Designing a minibinder against a Bradyrhizobium mobilization protein

The target is a mobilization protein from Bradyrhizobium, or possibly one domain of it.

Target sequence: MSDISAARSDTDELARRRSLAAARQSRETERGALLQKLIQTENKALELRDWVARQETKEQDGLSPEMRRLIVWAKELLCDMERFLLPAELSELLEARDLFPETDELADPLGDPPPLRPWGR

Starting binder sequence: QSSSSDLSDLLELRLDFYDFALDELERAGDDGSEARRARAARLRSARRSARRWWQAEQRLQSSS

Backbone model:
Amino acid sequence: MSDISAARSDTDELARRRSLAAARQSRETERGALLQKLIQTENKALELRDWVARQETKEQDGLSPEMRRLIVWAKELLCDMERFLLPAELSELLEARDLFPETDELADPLGDPPPLRPWGR
Amino acid sequence: QSSSSDLSDLLELRLDFYDFALDELERAGDDGSEARRARAARLRSARRSARRWWQAEQRLQSSS
């Protein structure tokens, strides 16, 4: 009884440690992907803001009605992008994703479990 | 004119942003806030409009 429980406990612990390591790797991938998307969104918003600003320095009596509608449409997109990037909105996003918790429950005090490779130290 | 790739870039930018923003709003969940639901509804409407324009542009390209 106790020998079977001890062997089962060791197998369960290795499986748990490997699950934690996989979760840490997945979290690192998600951190990178999210950061890339945020930087990309900010860069695109800056490009759009610069474009809108240049249109607004032009003589307004020379703009066609089609061009005026395009500028309004571009400003609506820019407004949505800039609101999304506000610090309060980003804080809610980061909390919902739980990617940077104050307590790291995925940490393994014993380090990484043995790799699948026979000589993978 | 040769501005077809510029229109494609703009349509792609709109779709990419609204897809990203809506995915993140869904992950944050519905707290029952009317303001969050109204914002999500407006963003969905904007994405739907961007997709209709993209579909219309695709039909013009395939018919030429």
């Amino acid at each position: 009884m106790s020998d079977i429980s001890a062997a089962r406990s060791d197998t369960d612990e290795l499986a748990r440690r490997r699950s934690l390591a996989a979760a840490r790797q997945s979290r690192e991938t998600e951190r990178g992907a999210l950061l890339q998307k945020l930087i990309q969104t900010e860069n695109k918003a800056l490009e759009l803001r610069d474009w809108v600003a240049r249109q607004e320095t032009k003589e307004q009596d020379g703009l066609s009605p089609e061009m005026r509608r395009l500028i309004v449409w571009a400003k609506e997109l820019l407004c949505d992008m800039e609101r999304f990037l506000l610090p309060a909105e980003l804080s809610e996003l980061l909390e919902a994703r739980d990617l940077f918790p104050e307590t790291d429950e995925l940490a393994d005090p014993l380090g990484d479990p043995p790799p699948l490779r026979p000589w993978g130290r | 004119q040769s501005s077809s790739s510029d229109l494609s870039d703009l349509l792609e930018l709109r779709l990419d942003f609204y897809d990203f923003a809506l995915d993140e709003l869904e992950r944050a969940g519905d707290d029952g806030s009317e303001a969050r639901r109204a914002r999500a509804a407006r963003l969905r409407s904007a994405r739907r409009s961007a997709r209709r324009w993209w579909q219309a542009e695709q039909r013009l390209q395939s018919s030429s």

Every structure and binding outcome described here comes from prediction, not from experiment.

The first variant substitutes R27D and R42I into the starting binder, which is the initial baseline. Predicted affinity decreases. Both arginines lie near like charges, binder R27 against target R97 and binder R42 near target R83, so replacing them might be expected to relieve repulsion. Yet the variant has no reliably modelled binding position, leaving no new contacts to explain the result.

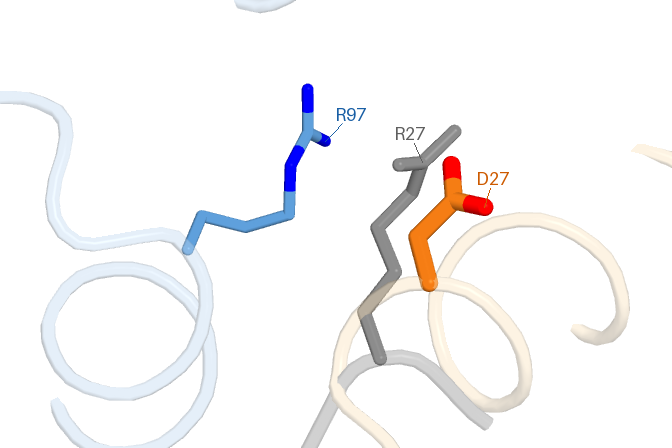
R27D near target R97, with the old side chain in gray, the new one in orange and target residues in blue. Here and below, any dashes link polar atoms that lie close in one sampled model; the discussion ignores those that don't recur across predictions.

Combining A21I, E24Y and R27L in the binder's first helix lowers predicted affinity. In the baseline, A21 and E24 rest against target F84, and E24 also touches target L93 and forms a salt bridge with target R97. Tyrosine cannot keep that charge pair, and isoleucine may crowd F84. These remain guesses, because the complex again cannot be modelled with confidence.

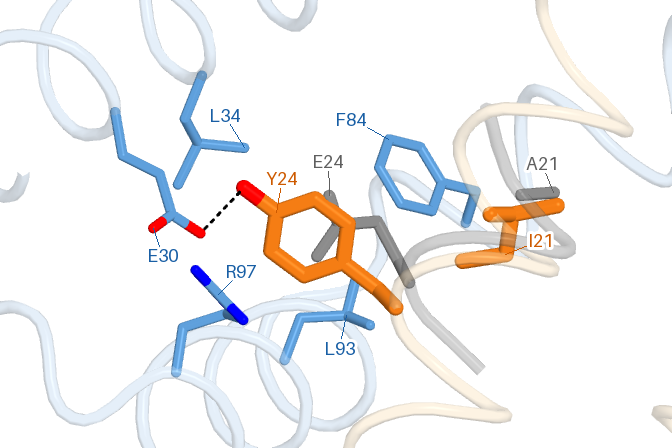
E24Y and A21I with target E30, L34, F84, L93 and R97.

With R27S alone, predicted affinity decreases. The binding position becomes uncertain, this time through a single substitution. Serine is probably too short to lie against target R97 as arginine does, which suggests that this packing is worth more here than the like charges cost.

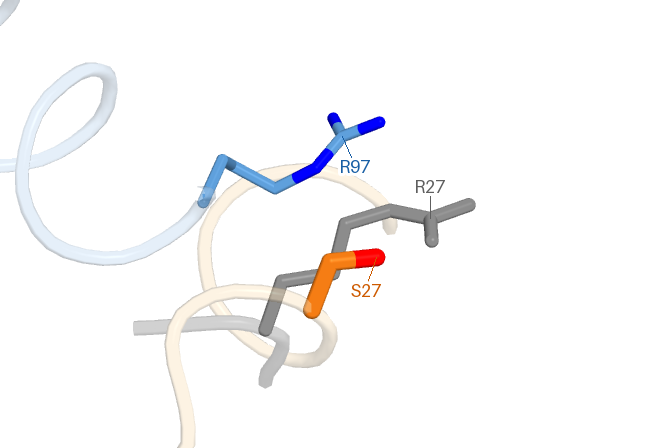
R27S near target R97.

The next variant carries L11F and L25Y, and predicted affinity increases. Neither leucine makes lasting contact with the target. In their place, binder Y25 reaches target F84 and binder F11 grazes target W73, while binder L43 now meets target D80. Longer aromatic side chains plausibly extend the interface toward the target's own rings, though their contributions cannot be separated. This variant becomes the baseline.

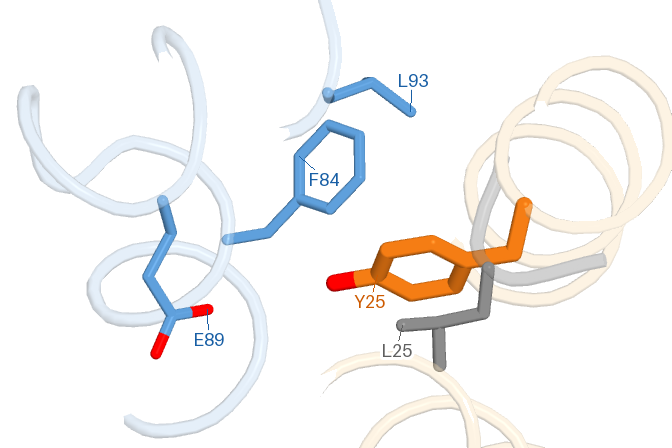
L25Y with target F84, E89 and L93.

When A21W is paired with Y25I, predicted affinity decreases. Binder A21 touches only target F84, whereas tryptophan also reaches target L38, L90 and L93. However, the binder shifts, I25 fails to keep the tyrosine's contact with F84, and binder F20 loses that ring too. New salt bridges elsewhere do not make up the difference. A bulky residue may gain contacts of its own while displacing its neighbours.

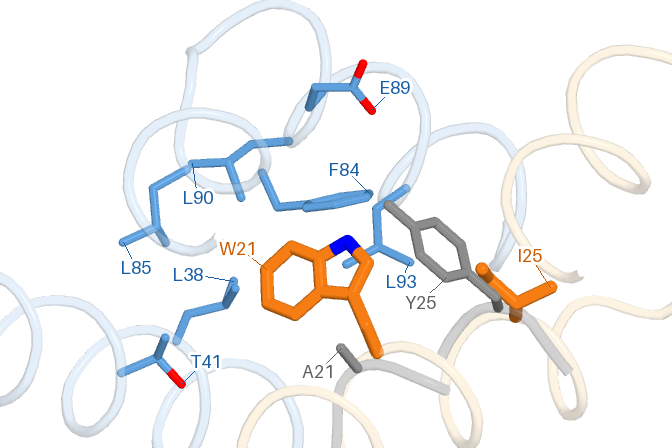
A21W and Y25I with target residues including L38, F84, L90 and L93.

Y25M together with A28Y reduces predicted affinity. Binder Y28 adds target A96 to the alanine's contact with target R97, but M25 leaves target F84, and binder L13 and E24 slip away from target L77 and L34, respectively. Both replacements of Y25 lose its contact, consistent with a preference for the ring, although neither is tested alone.

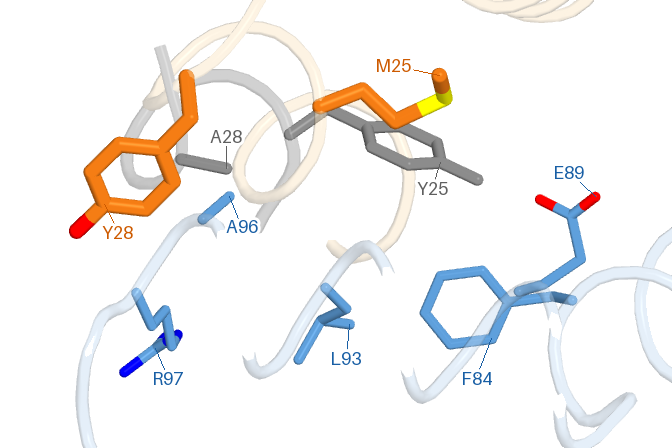
A28Y and Y25M with target F84, E89, L93, A96 and R97.

The single substitution F20R decreases predicted affinity. Binder F20 sits among target L34, L38, F84 and the side chain of K37. Arginine retains only K37, adding a hydrogen bond that involves the backbone, while binder D23 and E24 form salt bridges with the same lysine. In this setting, the polar gains apparently fail to repay the lost hydrophobic packing.

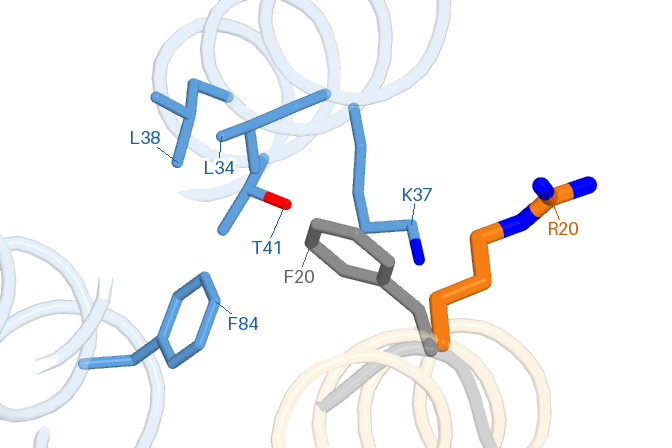
F20R with target L34, K37, L38, T41 and F84.

For a variant containing F11K, F20P and L43N, predicted affinity decreases sharply. The original side chains contact target W73, the patch around target L38, and target D80, respectively, and no dependable complex is predicted without them. Proline is a likely contributor, since it lacks the backbone amide hydrogen that a helix needs, but all three substitutions remove hydrophobic surface.

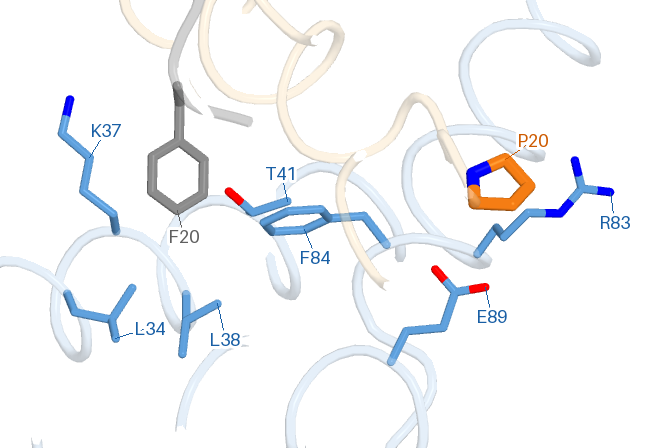
F20P, with the variant overlaid on the baseline's pose, near target residues including L34, K37, L38 and F84.

Predicted affinity increases with R36N, in the binder's second helix. The arginine only brushes target E92 and A96. The shorter asparagine settles against E92 and hydrogen-bonds to its backbone, while binder A28 gains target A96 and binder L43 loses target D80. A compact polar group seems to fit better here than a long, loosely engaged charge. R36N is carried into the baseline.

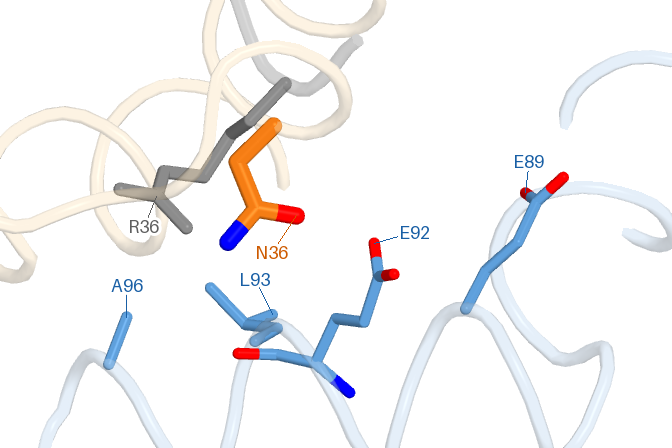
R36N with target E89, E92, L93 and A96.

S2L, near the binder's amino terminus, leaves predicted affinity essentially unchanged. Serine has no persistent partner, whereas leucine reaches target L70. A contact made from a flexible end may be too loosely held to add much, and the baseline keeps its serine.

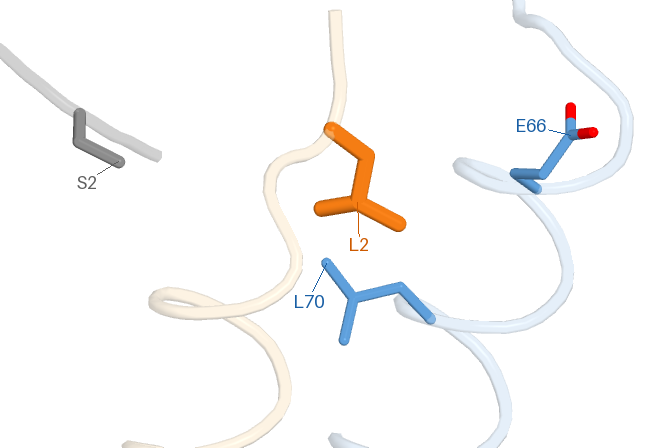
S2L, with the old binder overlaid on the new pose, near target E66 and L70.

When S2L is combined with R14A and A46R, predicted affinity increases greatly. In the baseline, binder R14 forms a salt bridge with target E76 and a hydrogen bond to the backbone of target W73, while binder A46 scarcely reaches target D80. R46 takes over both interactions from the second helix and adds a salt bridge with D80. Binder A14 preserves the packing against target W73 and L77.

The surrounding contacts also rearrange. Binder L2 now lies against target L48 and W51, binder F11 gains target L70, and binder L13 trades target L77 for M81. Since S2L alone has little effect, relocating the arginine is a plausible explanation, although no substitution is shown to be sufficient. All three enter the baseline.

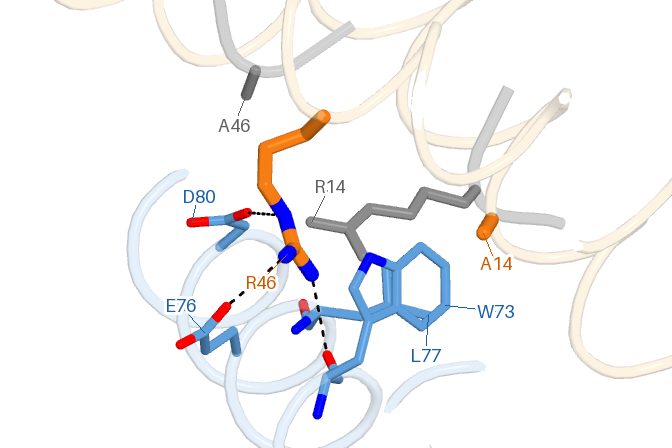
R14A and A46R with target W73, E76, L77 and D80.

Introducing A14R, D31G and N36R causes a large decrease in predicted affinity. Binder R14 regains its bonds to target W73 and E76, and R36 replaces a faint contact with target E92 by a salt bridge. Meanwhile, binder L2, F11 and L13 lose target W51, L70 and M81, respectively, despite finding other contacts. R14 may compete with binder R46 for the same partners. Position 31 stays clear of the target, but glycine could loosen the binder's loop.

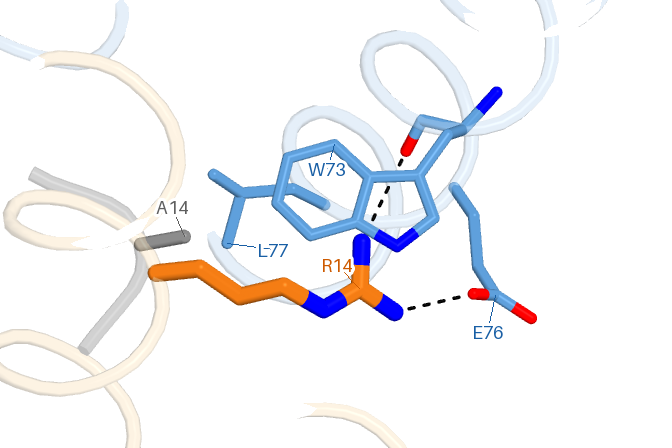
A14R with target W73, E76 and L77.

Predicted affinity holds about level with Q1N, L2F and L13F. Binder residue 1 remains at the fringe near target E47, F2 keeps target L48 but exchanges W51 for E47, and F13 meets target K44 and M81 just as leucine does. The larger rings appear to be tolerated without offering an advantage, so the baseline stands.

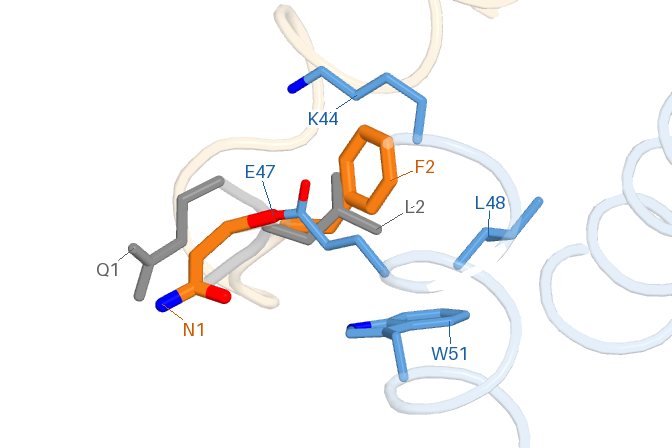
L2F and Q1N with target K44, E47, L48 and W51.

A50D decreases predicted affinity. Aspartate keeps the alanine's contact with target W73 and adds a hydrogen bond to it. However, binder Y18 loses both its packing and its hydrogen bond with target D80, and binder F11 leaves target L70, although other packing appears. The cost of shielding a charge from water beside the tryptophan may outweigh the new bond.

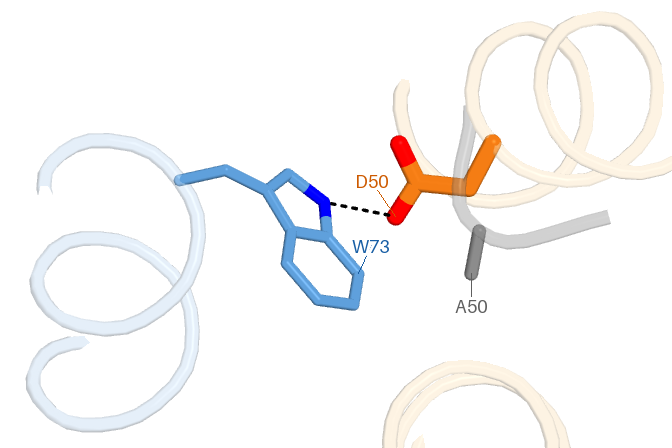
A50D beside target W73.

With S3A and Y18F, predicted affinity falls. Binder residue 3 gives up a marginal contact with target W51. F18 still rests on target L77 and D80 but lacks the hydroxyl that bonds to D80. Binder E24 also loses packing with target F84 and R97, and binder R46 loses its bond to the target W73 backbone. The hydroxyl may help position this particular interface, though its effect is not isolated.

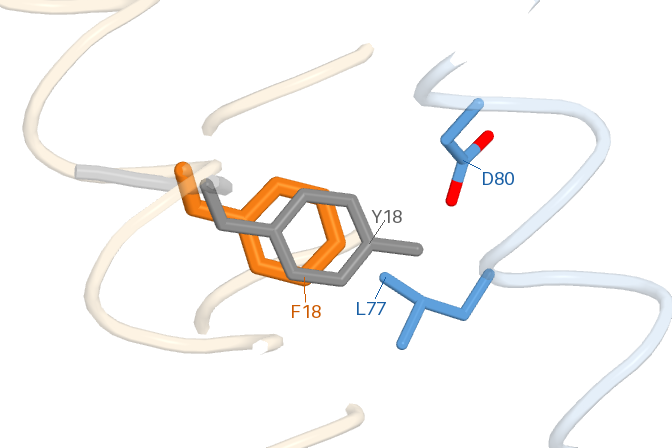
Y18F with target L77 and D80.

Y18L, F20E and L43V together produce no clear change in predicted affinity. Binder L18 keeps target L77 but loses D80, and V43 gives up a faint contact with D80. Binder E20 leaves the hydrophobic patch, staying against target K37 and forming a salt bridge with target K44. Unlike arginine, glutamate complements these lysines. That pairing, with new hydrogen bonds from the binder's amino terminus to target E47 and R54, may offset the losses, so neither Y18 nor F20 appears indispensable. The baseline is retained.

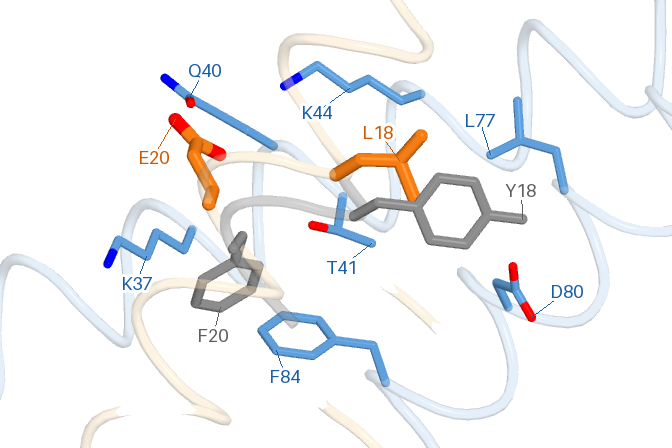
F20E and Y18L with target residues including K37, K44, L77, D80 and F84.

After L2M, R27V and R39H, predicted affinity is about the same. Binder M2 keeps target W51 but loses L48. V27 preserves packing with target R97 without the like charge and adds target A96, so position 27 need not be arginine in this background. Binder H39 exchanges salt bridges with target E89 and E92 for packing and a hydrogen bond with target R83. Gains and losses seem to balance, and none of these substitutions is kept.

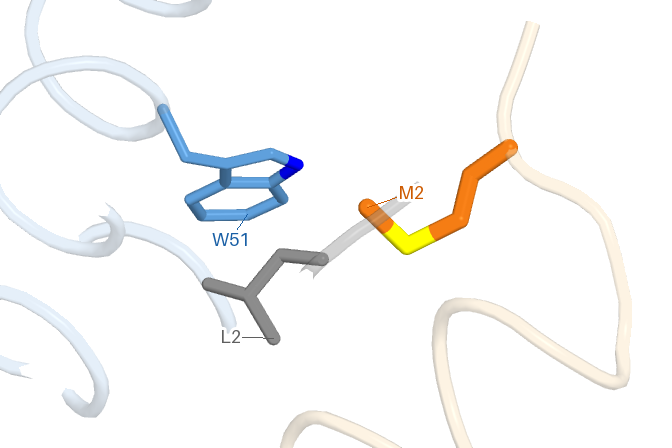
L2M, with the old binder overlaid on the new pose, near target W51.

The best design overall carries S2L, L11F, R14A, L25Y, R36N and A46R. Its predicted affinity is much higher than that of the starting binder, and its interface is modelled with confidence.

Final binder sequence: QLSSSDLSDLFELALDFYDFALDEYERAGDDGSEANRARAARLRSRRRSARRWWQAEQRLQSSS

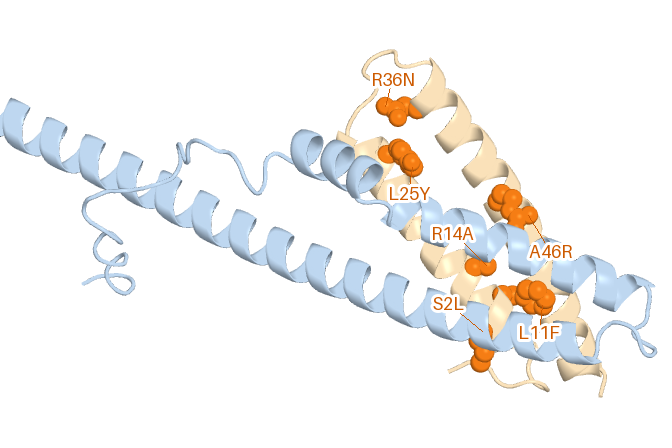
The final complex, with the target in pale blue, the binder in pale orange and the side chains that differ from the start as orange spheres.

The predictions favor a largely hydrophobic first helix laid along the target's helices. Binder L7, L10 and F11 cover target L70, with L10 and L2 reaching target W51. Binder L13 and F17 meet target M81, and F17, F20 and a small A21 surround target F84. Tyrosines combine packing with hydrogen bonding: in the final model, binder Y18 bonds to target D80, while binder Y25 bonds to target E89 and lies against L93. Target W73 is enclosed by binder F11, A14, R46, A50 and W53.

Around this core, the predictions favor precisely placed polar groups. Arginine at binder position 46, accompanied by alanine at 14, pairs with target E76 and D80. Binder R42 also pairs with target D80, binder R39 with target E89 and E92, and binder E24 with target R97. Asparagine is preferred to arginine at binder position 36, and position 27 appears to need a side chain that maintains packing with target R97.

Used alone, arginine at binder position 20, serine at 27 and aspartate at 50 each lower predicted affinity. Combined substitutions also argue, less directly, against proline within the first helix, bulk at 21, loss of the ring at 25, and arginines at both 14 and 46. Throughout, a new hydrogen bond or salt bridge is best judged alongside the packing that is lost with it.